# Shaping a minibinder against an archaeal GINS protein

The target is a GINS subunit domain-containing protein from a Candidatus Bathyarchaeota archaeon.

Target sequence: MQWKERVQKIGQITKLPENFYPKLRRYLKELKETASKKPEKMREYEKVIQLTRDIVNSRLKKIVSLASAPAQTEQILRNLTEEERFLYDRLYKLISEWRTQIIEYEEEGEE

Starting minibinder: QTTLKAADEAEFLKEFAIAYVAEMFDDGEIVEEFAEALDKPVKEAGEDGDPEGLIERMLEAFAAEIARLRRRRRRR

Folding the sequences together gives this model.
């Protein structure tokens, strides 16, 4: 699949490549090990880690926003990685339970 | 083995860079321009036979192009 087809113009969360986070963790681990032995590689590591923080933080905000809204369509959720879907499901459940406690708490008199 | 490992890392780094721009700029035309801008460095580095140099040049091209895109977006 061409990169153009993966990337859509719109404020929606974008589908990441297959196995993105496992590959990223492996890449970061190897780069960090090299950086500890070669100072010039430390600059490369710092660049990649900062870009990683940017991606992760941006997607985290989107995942929290999705989890705070009504249940999303499977089409939208399909753009999440396995790791992100796991987070989304737990956040969605937690937030939904919290809302129920706030909205329905006082009427729990006796039934 | 090192050359094969570097090719795999270069492909991932290209995918990572494109995912970054797609996430941060949210504009399909910008992402297409960026992806095209990365094709030449990836091909040239594969020809050098210097795997560590490949990664360094890709990161430099990546950072430079991201900086250019950020300057363009602010002017809008």
């Amino acid at each position: 699949m061409q990169w153009k087809e993966r990337v859509q113009k719109i404020g929606q969360i974008t589908k990441l490549p297959e196995n993105f986070y496992p590959k990223l963790r492996r890449y970061l681990k190897e780069l960090k090990e090299t950086a500890s032995k070669k100072p010039e590689k430390m600059r490369e590591y710092e660049k990649v880690i900062q870009l990683t923080r940017d991606i992760v933080n941006s997607r985290l905000k989107k995942i929290v926003s999705l989890a705070s809204a009504p249940a999303q369509t499977e089409q939208i959720l399909r753009n999440l990685t396995e790791e992100e879907r796991f987070l989304y499901d737990r956040l969605y459940k937690l937030i939904s339970e919290w809302r129920t406690q706030i909205i329905e708490y006082e009427e729990e008199g006796e039934e | 083995q090192t050359t094969l490992k570097a090719a795999d890392e270069a492909e991932f780094l290209k995918e990572f860079a494109i995912a970054y721009v797609a996430e941060m700029f949210d504009d399909g035309e910008i992402v297409e321009e960026f992806a095209e801008a990365l094709d030449k460095p990836v091909k040239e580095a594969g020809e050098d036979g210097d795997p560590e140099g490949l990664i360094e040049r890709m990161l430099e091209a990546f950072a430079a192009e991201i900086a250019r895109l950020r300057r363009r977006r602010r002017r809008r």

Every structure and outcome here comes from computer prediction, and none has been measured in the laboratory.

## Helix 1 and the target's aromatic and aliphatic surface

The first trial is Glu9Gln. Binder Glu9, in helix 1, lies against target Tyr27 and close to the like charge of target Glu30. The substitution is predicted to strengthen binding and is carried forward. Gln9 keeps the tyrosine contact and hydrogen-bonds to Glu30, so a neutral amide of similar size probably turns repulsion into attraction.

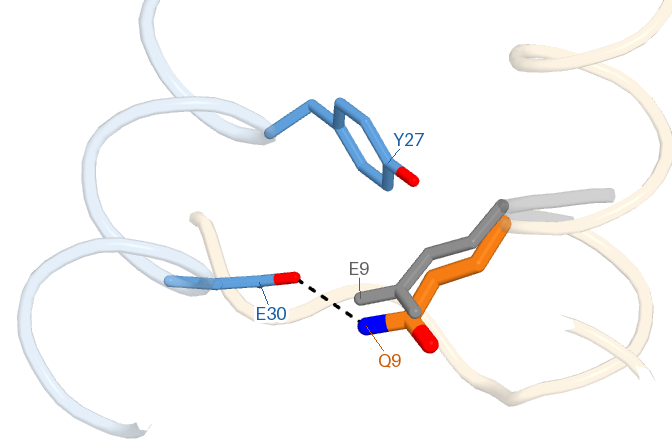
Glu9Gln beside target Tyr27 and Glu30, with the old side chain gray, the new one orange and target residues blue. Only one of the repeated predictions is pictured each time, with dashes for its possible hydrogen bonds; the description keeps to bonds found in a majority of the models.

Next comes Tyr20His+Phe62Ile. Binder Tyr20 covers target Leu51, Asp54 and Ile55 and hydrogen-bonds to Asp54, while Phe62, in helix 3, also meets Leu51. The pair is predicted to bind far worse than the best design so far. His20 touches only Asp54, without the hydrogen bond, and Ile62 has no stable contact. Smaller side chains likely leave Leu51 poorly covered, though their shares of the loss cannot be separated.

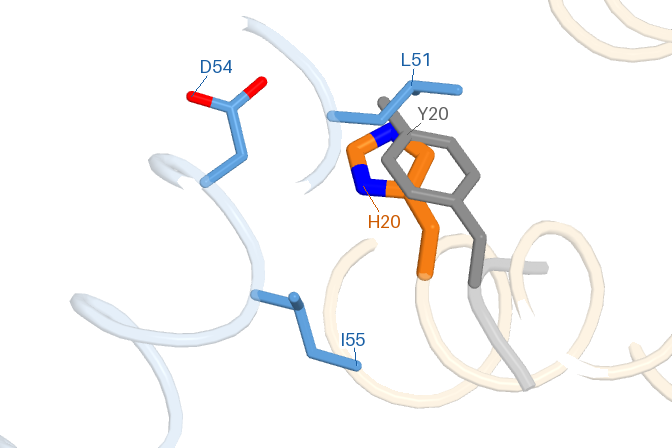
Tyr20His with target Leu51, Asp54 and Ile55.

In Phe12Ser+Met24His, both positions belong to helix 1. Binder Phe12 nestles among target Phe20, Lys23, Leu24 and Tyr27, and Met24 rests on target Asp54. This variant comes out far behind in the prediction. It cannot be placed reliably on the target, so its contacts are unknown. Trading a large hydrophobic ring for a small polar group is a plausible cause, but His24 may contribute.

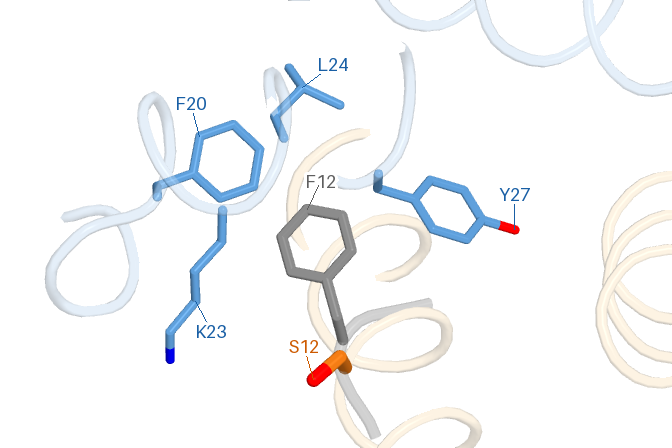
Phe12Ser, laid onto the earlier design's pose, with target Phe20, Lys23, Leu24 and Tyr27.

## Helix 3 and the charged patches

Ile55Pro+Glu56Arg alters neighbors in helix 3. Binder Ile55 only grazes target Tyr27, and Glu56 sits near the like-charged target Glu44. The variant is predicted to bind better and becomes the best design so far. Pro55 makes no lasting contact, Arg56 brushes target Lys41 and Glu44, and binder Ala63 now reaches target Lys47, although binder Glu52 loses its salt bridge to target Lys38. Relief of charge repulsion may explain the gain, but proline could also reshape the helix.

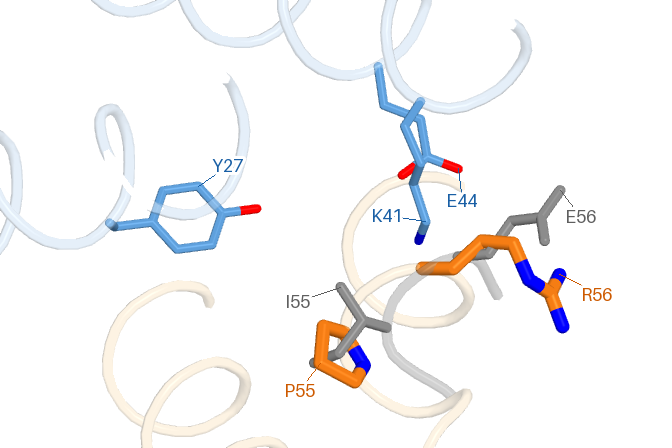
Ile55Pro+Glu56Arg with target Tyr27, Lys41 and Glu44.

The following trial is Glu23Ser+Leu59Phe. Binder Glu23, in helix 1, forms salt bridges with target Arg59 and Lys62, hydrogen-bonds to Ser58 and touches Ile55. Binder Leu59, in helix 3, lies against target Glu44 and Val48. Together the substitutions are predicted to weaken binding. Ser23 has only a backbone hydrogen bond with Ser58, and Phe59 retains only Val48. The missing salt bridges are a likely cost, though the bulkier ring may also fit poorly.

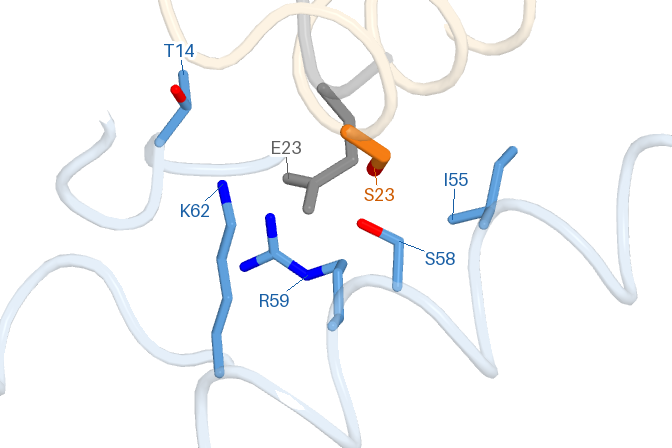
Glu23Ser with target Thr14, Ile55, Ser58, Arg59 and Lys62.

## The surface around target Tyr27

Gln9Tyr+Phe12Met changes the binder glutamine that contacts target Tyr27 and Glu30, along with the ring seated among target Phe20, Lys23, Leu24 and Tyr27. The prediction puts this variant far behind. Tyr9 preserves both of the glutamine's interactions, whereas Met12 reaches only Tyr27. That points toward position 12, where a flexible chain may fill the space less well than a ring, but neither substitution is tested alone.

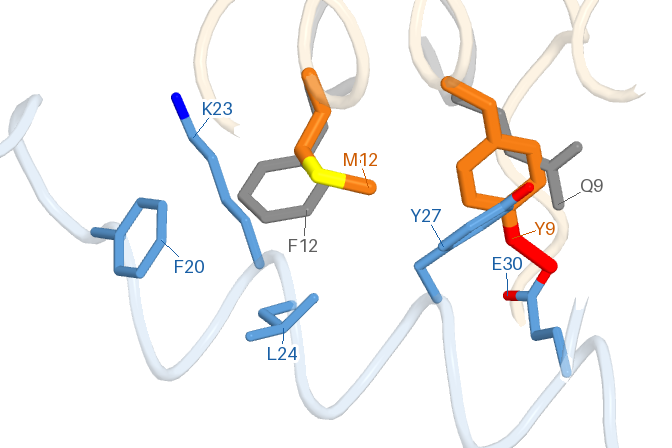
Gln9Tyr+Phe12Met with target Phe20, Lys23, Leu24, Tyr27 and Glu30.

Phe12Ile+Leu59Lys replaces the same ring, together with the binder leucine beside target Glu44 and Val48. Predicted binding is much weaker, and no trustworthy pose emerges. Branched isoleucine may lack the ring's reach, and lysine may be a poor neighbor for Val48, but there are no contacts to confirm either idea.

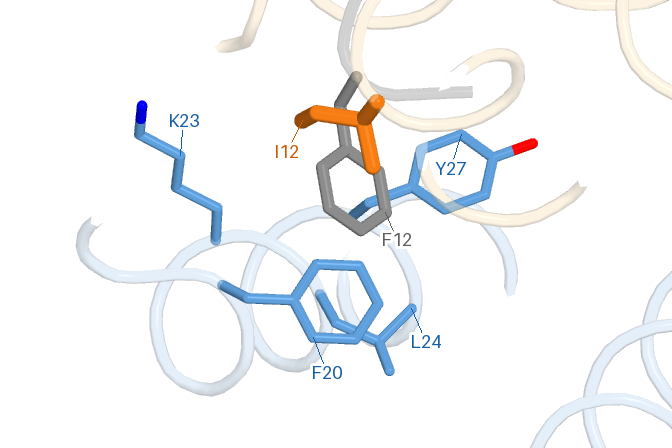
Phe12Ile with target Phe20, Lys23, Leu24 and Tyr27.

## Loops and outlying positions

In Asp26Gln+Ala63Glu, binder Asp26 is a loop residue with no regular target partner, and Ala63, in helix 3, touches target Lys47. The pair comes out ahead in the prediction and is kept. Gln26 hydrogen-bonds to the backbone of target Gln12, and Glu63 forms a salt bridge with Lys47, while binder Arg70 loses its bridge to target Asp54. Both longer side chains find a polar partner, so either or both could supply the gain.

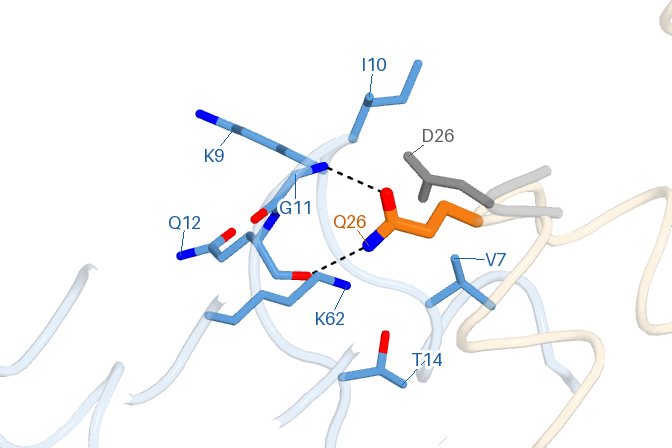
Asp26Gln beside the target stretch that includes Ile10, Gly11, Gln12 and Thr14.

Glu44Arg+Asp50Glu involves a residue in the binder's helix 2 and another in a loop, neither in sustained contact with the target. The variant is predicted to bind worse. The new side chains also stay clear of the target, and binder Phe16 loses touch with target Ile55. The contacts offer no direct explanation.

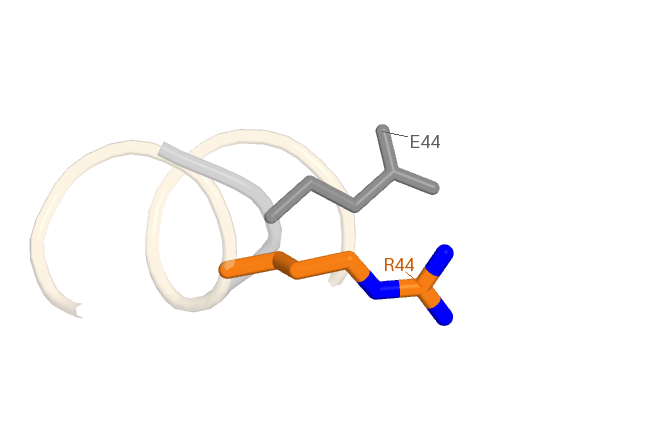
Glu44Arg, with the old binder laid onto the new pose and no target residue near enough to draw.

Asp8Glu lengthens a helix 1 side chain that has no consistent target contact. Predicted binding is essentially unchanged, and the substitution is not kept. Glu8 carries the same charge and likewise finds no partner.

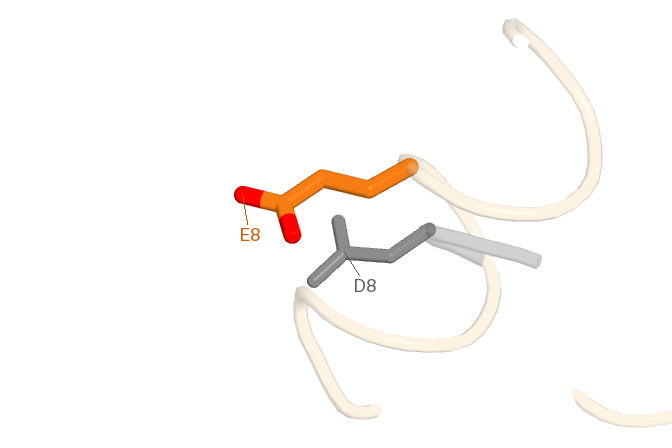
Asp8Glu, with no target residue near enough to draw.

## The end of helix 1 and its surroundings

Met24Lys puts a positive charge where the binder's methionine rests on target Asp54. It comes out level in the prediction, so Met24 stays. Lys24 forms a salt bridge with Asp54, as does binder Arg70 again. Such bridges may barely repay the cost of drawing charged groups away from water.

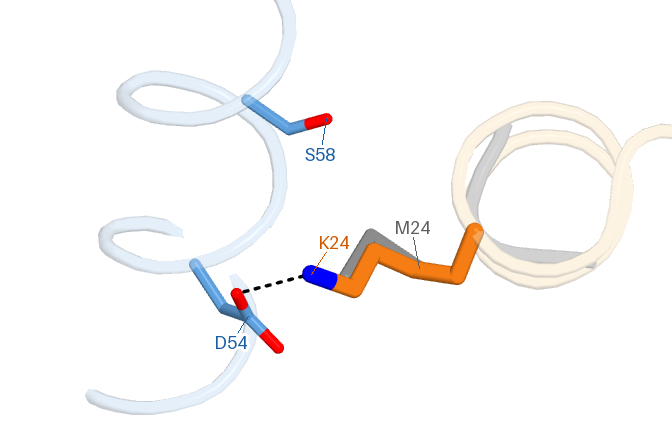
Met24Lys with target Asp54 and Ser58.

Leu69Ile exchanges isomers at a helix 3 position that does not engage the target. The variant ties with the best design so far in the prediction and is set aside. Ile69 makes no persistent contact either, which probably explains the tie.

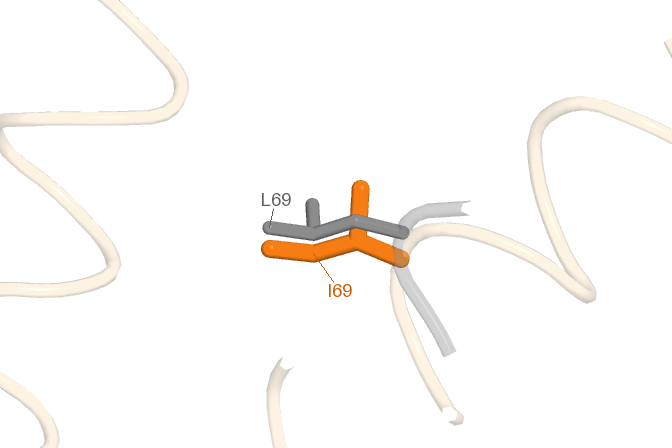
Leu69Ile, with no target residue near enough to draw.

Ala22Arg+Ala64Glu enlarges two binder alanines. Ala22, in helix 1, skims target Val7 and Thr14, while Ala64, in helix 3, has no stable partner. Predicted binding stays about the same, and neither substitution is adopted. Arg22 leans on Thr14, binder Glu23 gains a hydrogen bond to it, and Glu64 remains unengaged. Lost contacts with target Trp3, Phe20 and Glu30 may offset the gains.

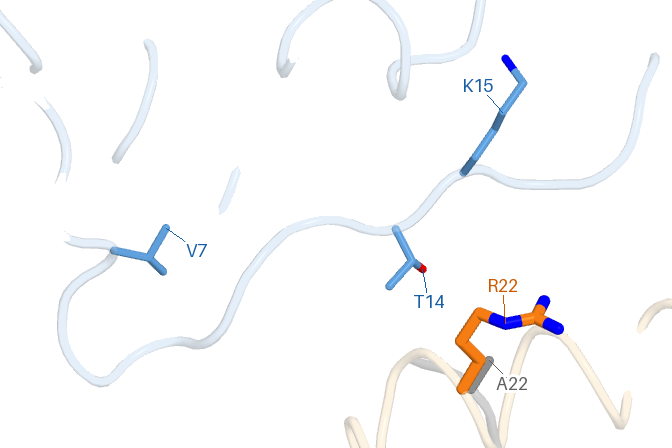
Ala22Arg with target Val7, Thr14 and Lys15.

Met24Glu tries an acid in place of the binder methionine touching target Asp54. The prediction again shows no real difference, and methionine is retained. Glu24 no longer holds the contact. Since either charge is tolerated, this position seems to contribute little.

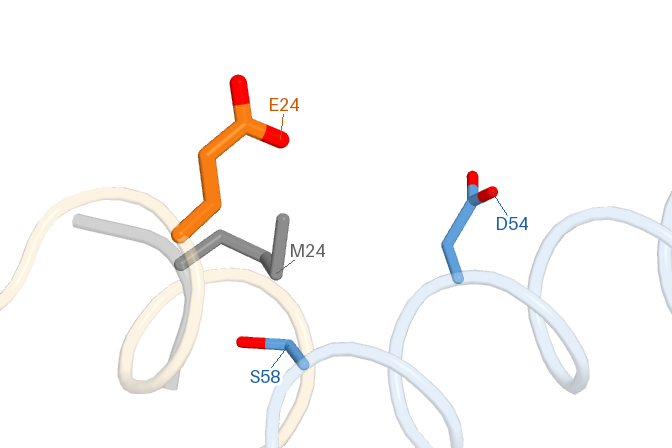
Met24Glu with target Asp54 and Ser58.

Glu23Tyr replaces the binder carboxylate that pairs with target Arg59 and Lys62 and hydrogen-bonds to Ser58. This single substitution is predicted to weaken binding sharply. Tyr23 touches target Ile13, Ser58 and Arg59 but makes none of those polar bonds, and helix 1 loses contacts with target Pro17, Phe20 and Asp54. Together with the serine variant, this suggests that the site needs negative charge, with bulk perhaps adding to the harm here.

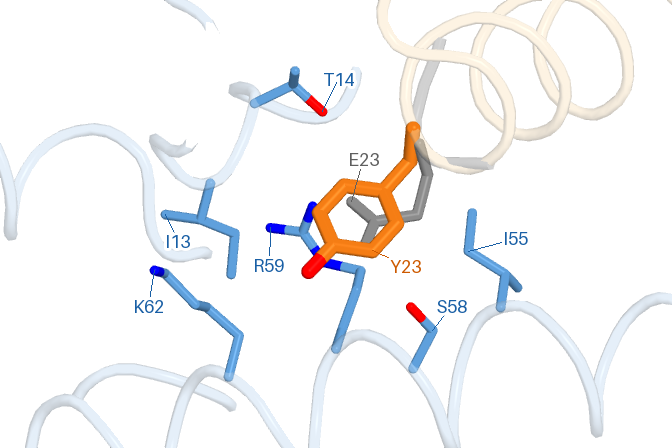
Glu23Tyr with target Ile13, Thr14, Ile55, Ser58, Arg59 and Lys62.

Asp27Arg reverses the charge of a binder loop residue that lightly touches target Val7. It is predicted to bind worse and is dropped. Arg27 finds no steady partner, and binder Val31 parts from target Trp3. The loop may shift, but these small contact changes leave the cause uncertain.

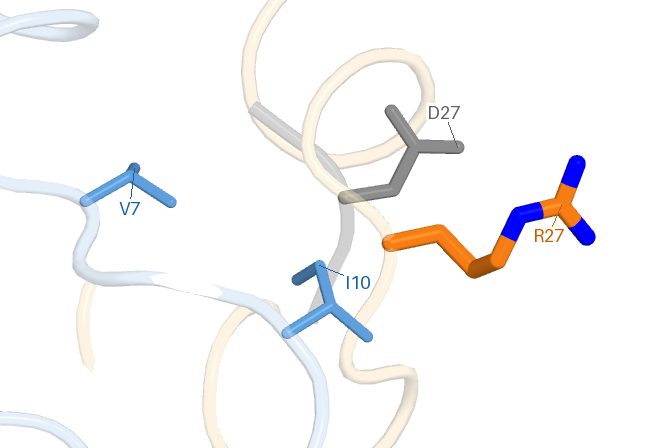
Asp27Arg with target Val7 and Ile10.

## What this target wants

The best design overall carries Glu9Gln+Asp26Gln+Ile55Pro+Glu56Arg+Ala63Glu. It is predicted to bind far better than the starting minibinder, with a confidently modelled interface.

Final sequence: QTTLKAADQAEFLKEFAIAYVAEMFQDGEIVEEFAEALDKPVKEAGEDGDPEGLPRRMLEAFEAEIARLRRRRRRR

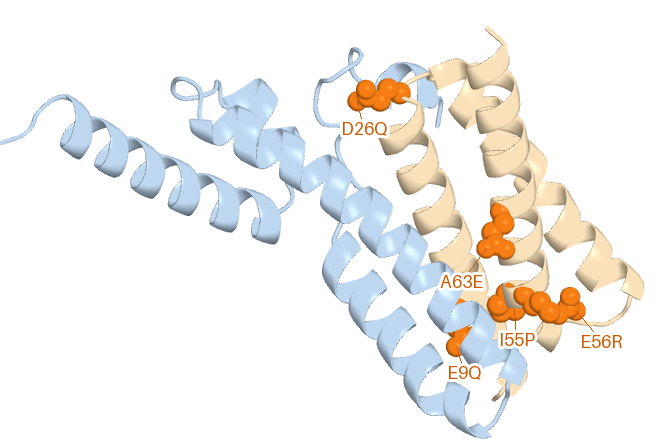
The whole final complex, with the target pale blue, the binder pale orange and side chains that differ from the start as orange spheres.

The predictions favor large hydrophobic side chains at the center: binder Phe12 against target Leu24 and Tyr27, Tyr20 and Phe62 against target Leu51, and Leu59 against target Val48. The evidence for these comes from paired substitutions. Binder Phe16, never varied, spans target Phe20, Leu24, Leu51, Thr52 and Ile55.

Around that center, they favor complementary polar groups. The clearest cases are glutamate at binder position 23, facing target Arg59 and Lys62, and neutral glutamine at position 9, near target Glu30. Binder Gln26 by the target's Gln12 backbone, Glu63 by target Lys47, and Arg56 by target Glu44 (with Pro55 alongside) are supported only as members of pairs.

The predictions argue against shrinking the aromatic residues, removing the charge at position 23, placing acids beside target Glu30 or probably Glu44, and putting arginine at binder position 27. An added salt bridge does not guarantee a predicted gain, as position 24 shows, and a position away from the interface is not always free to change.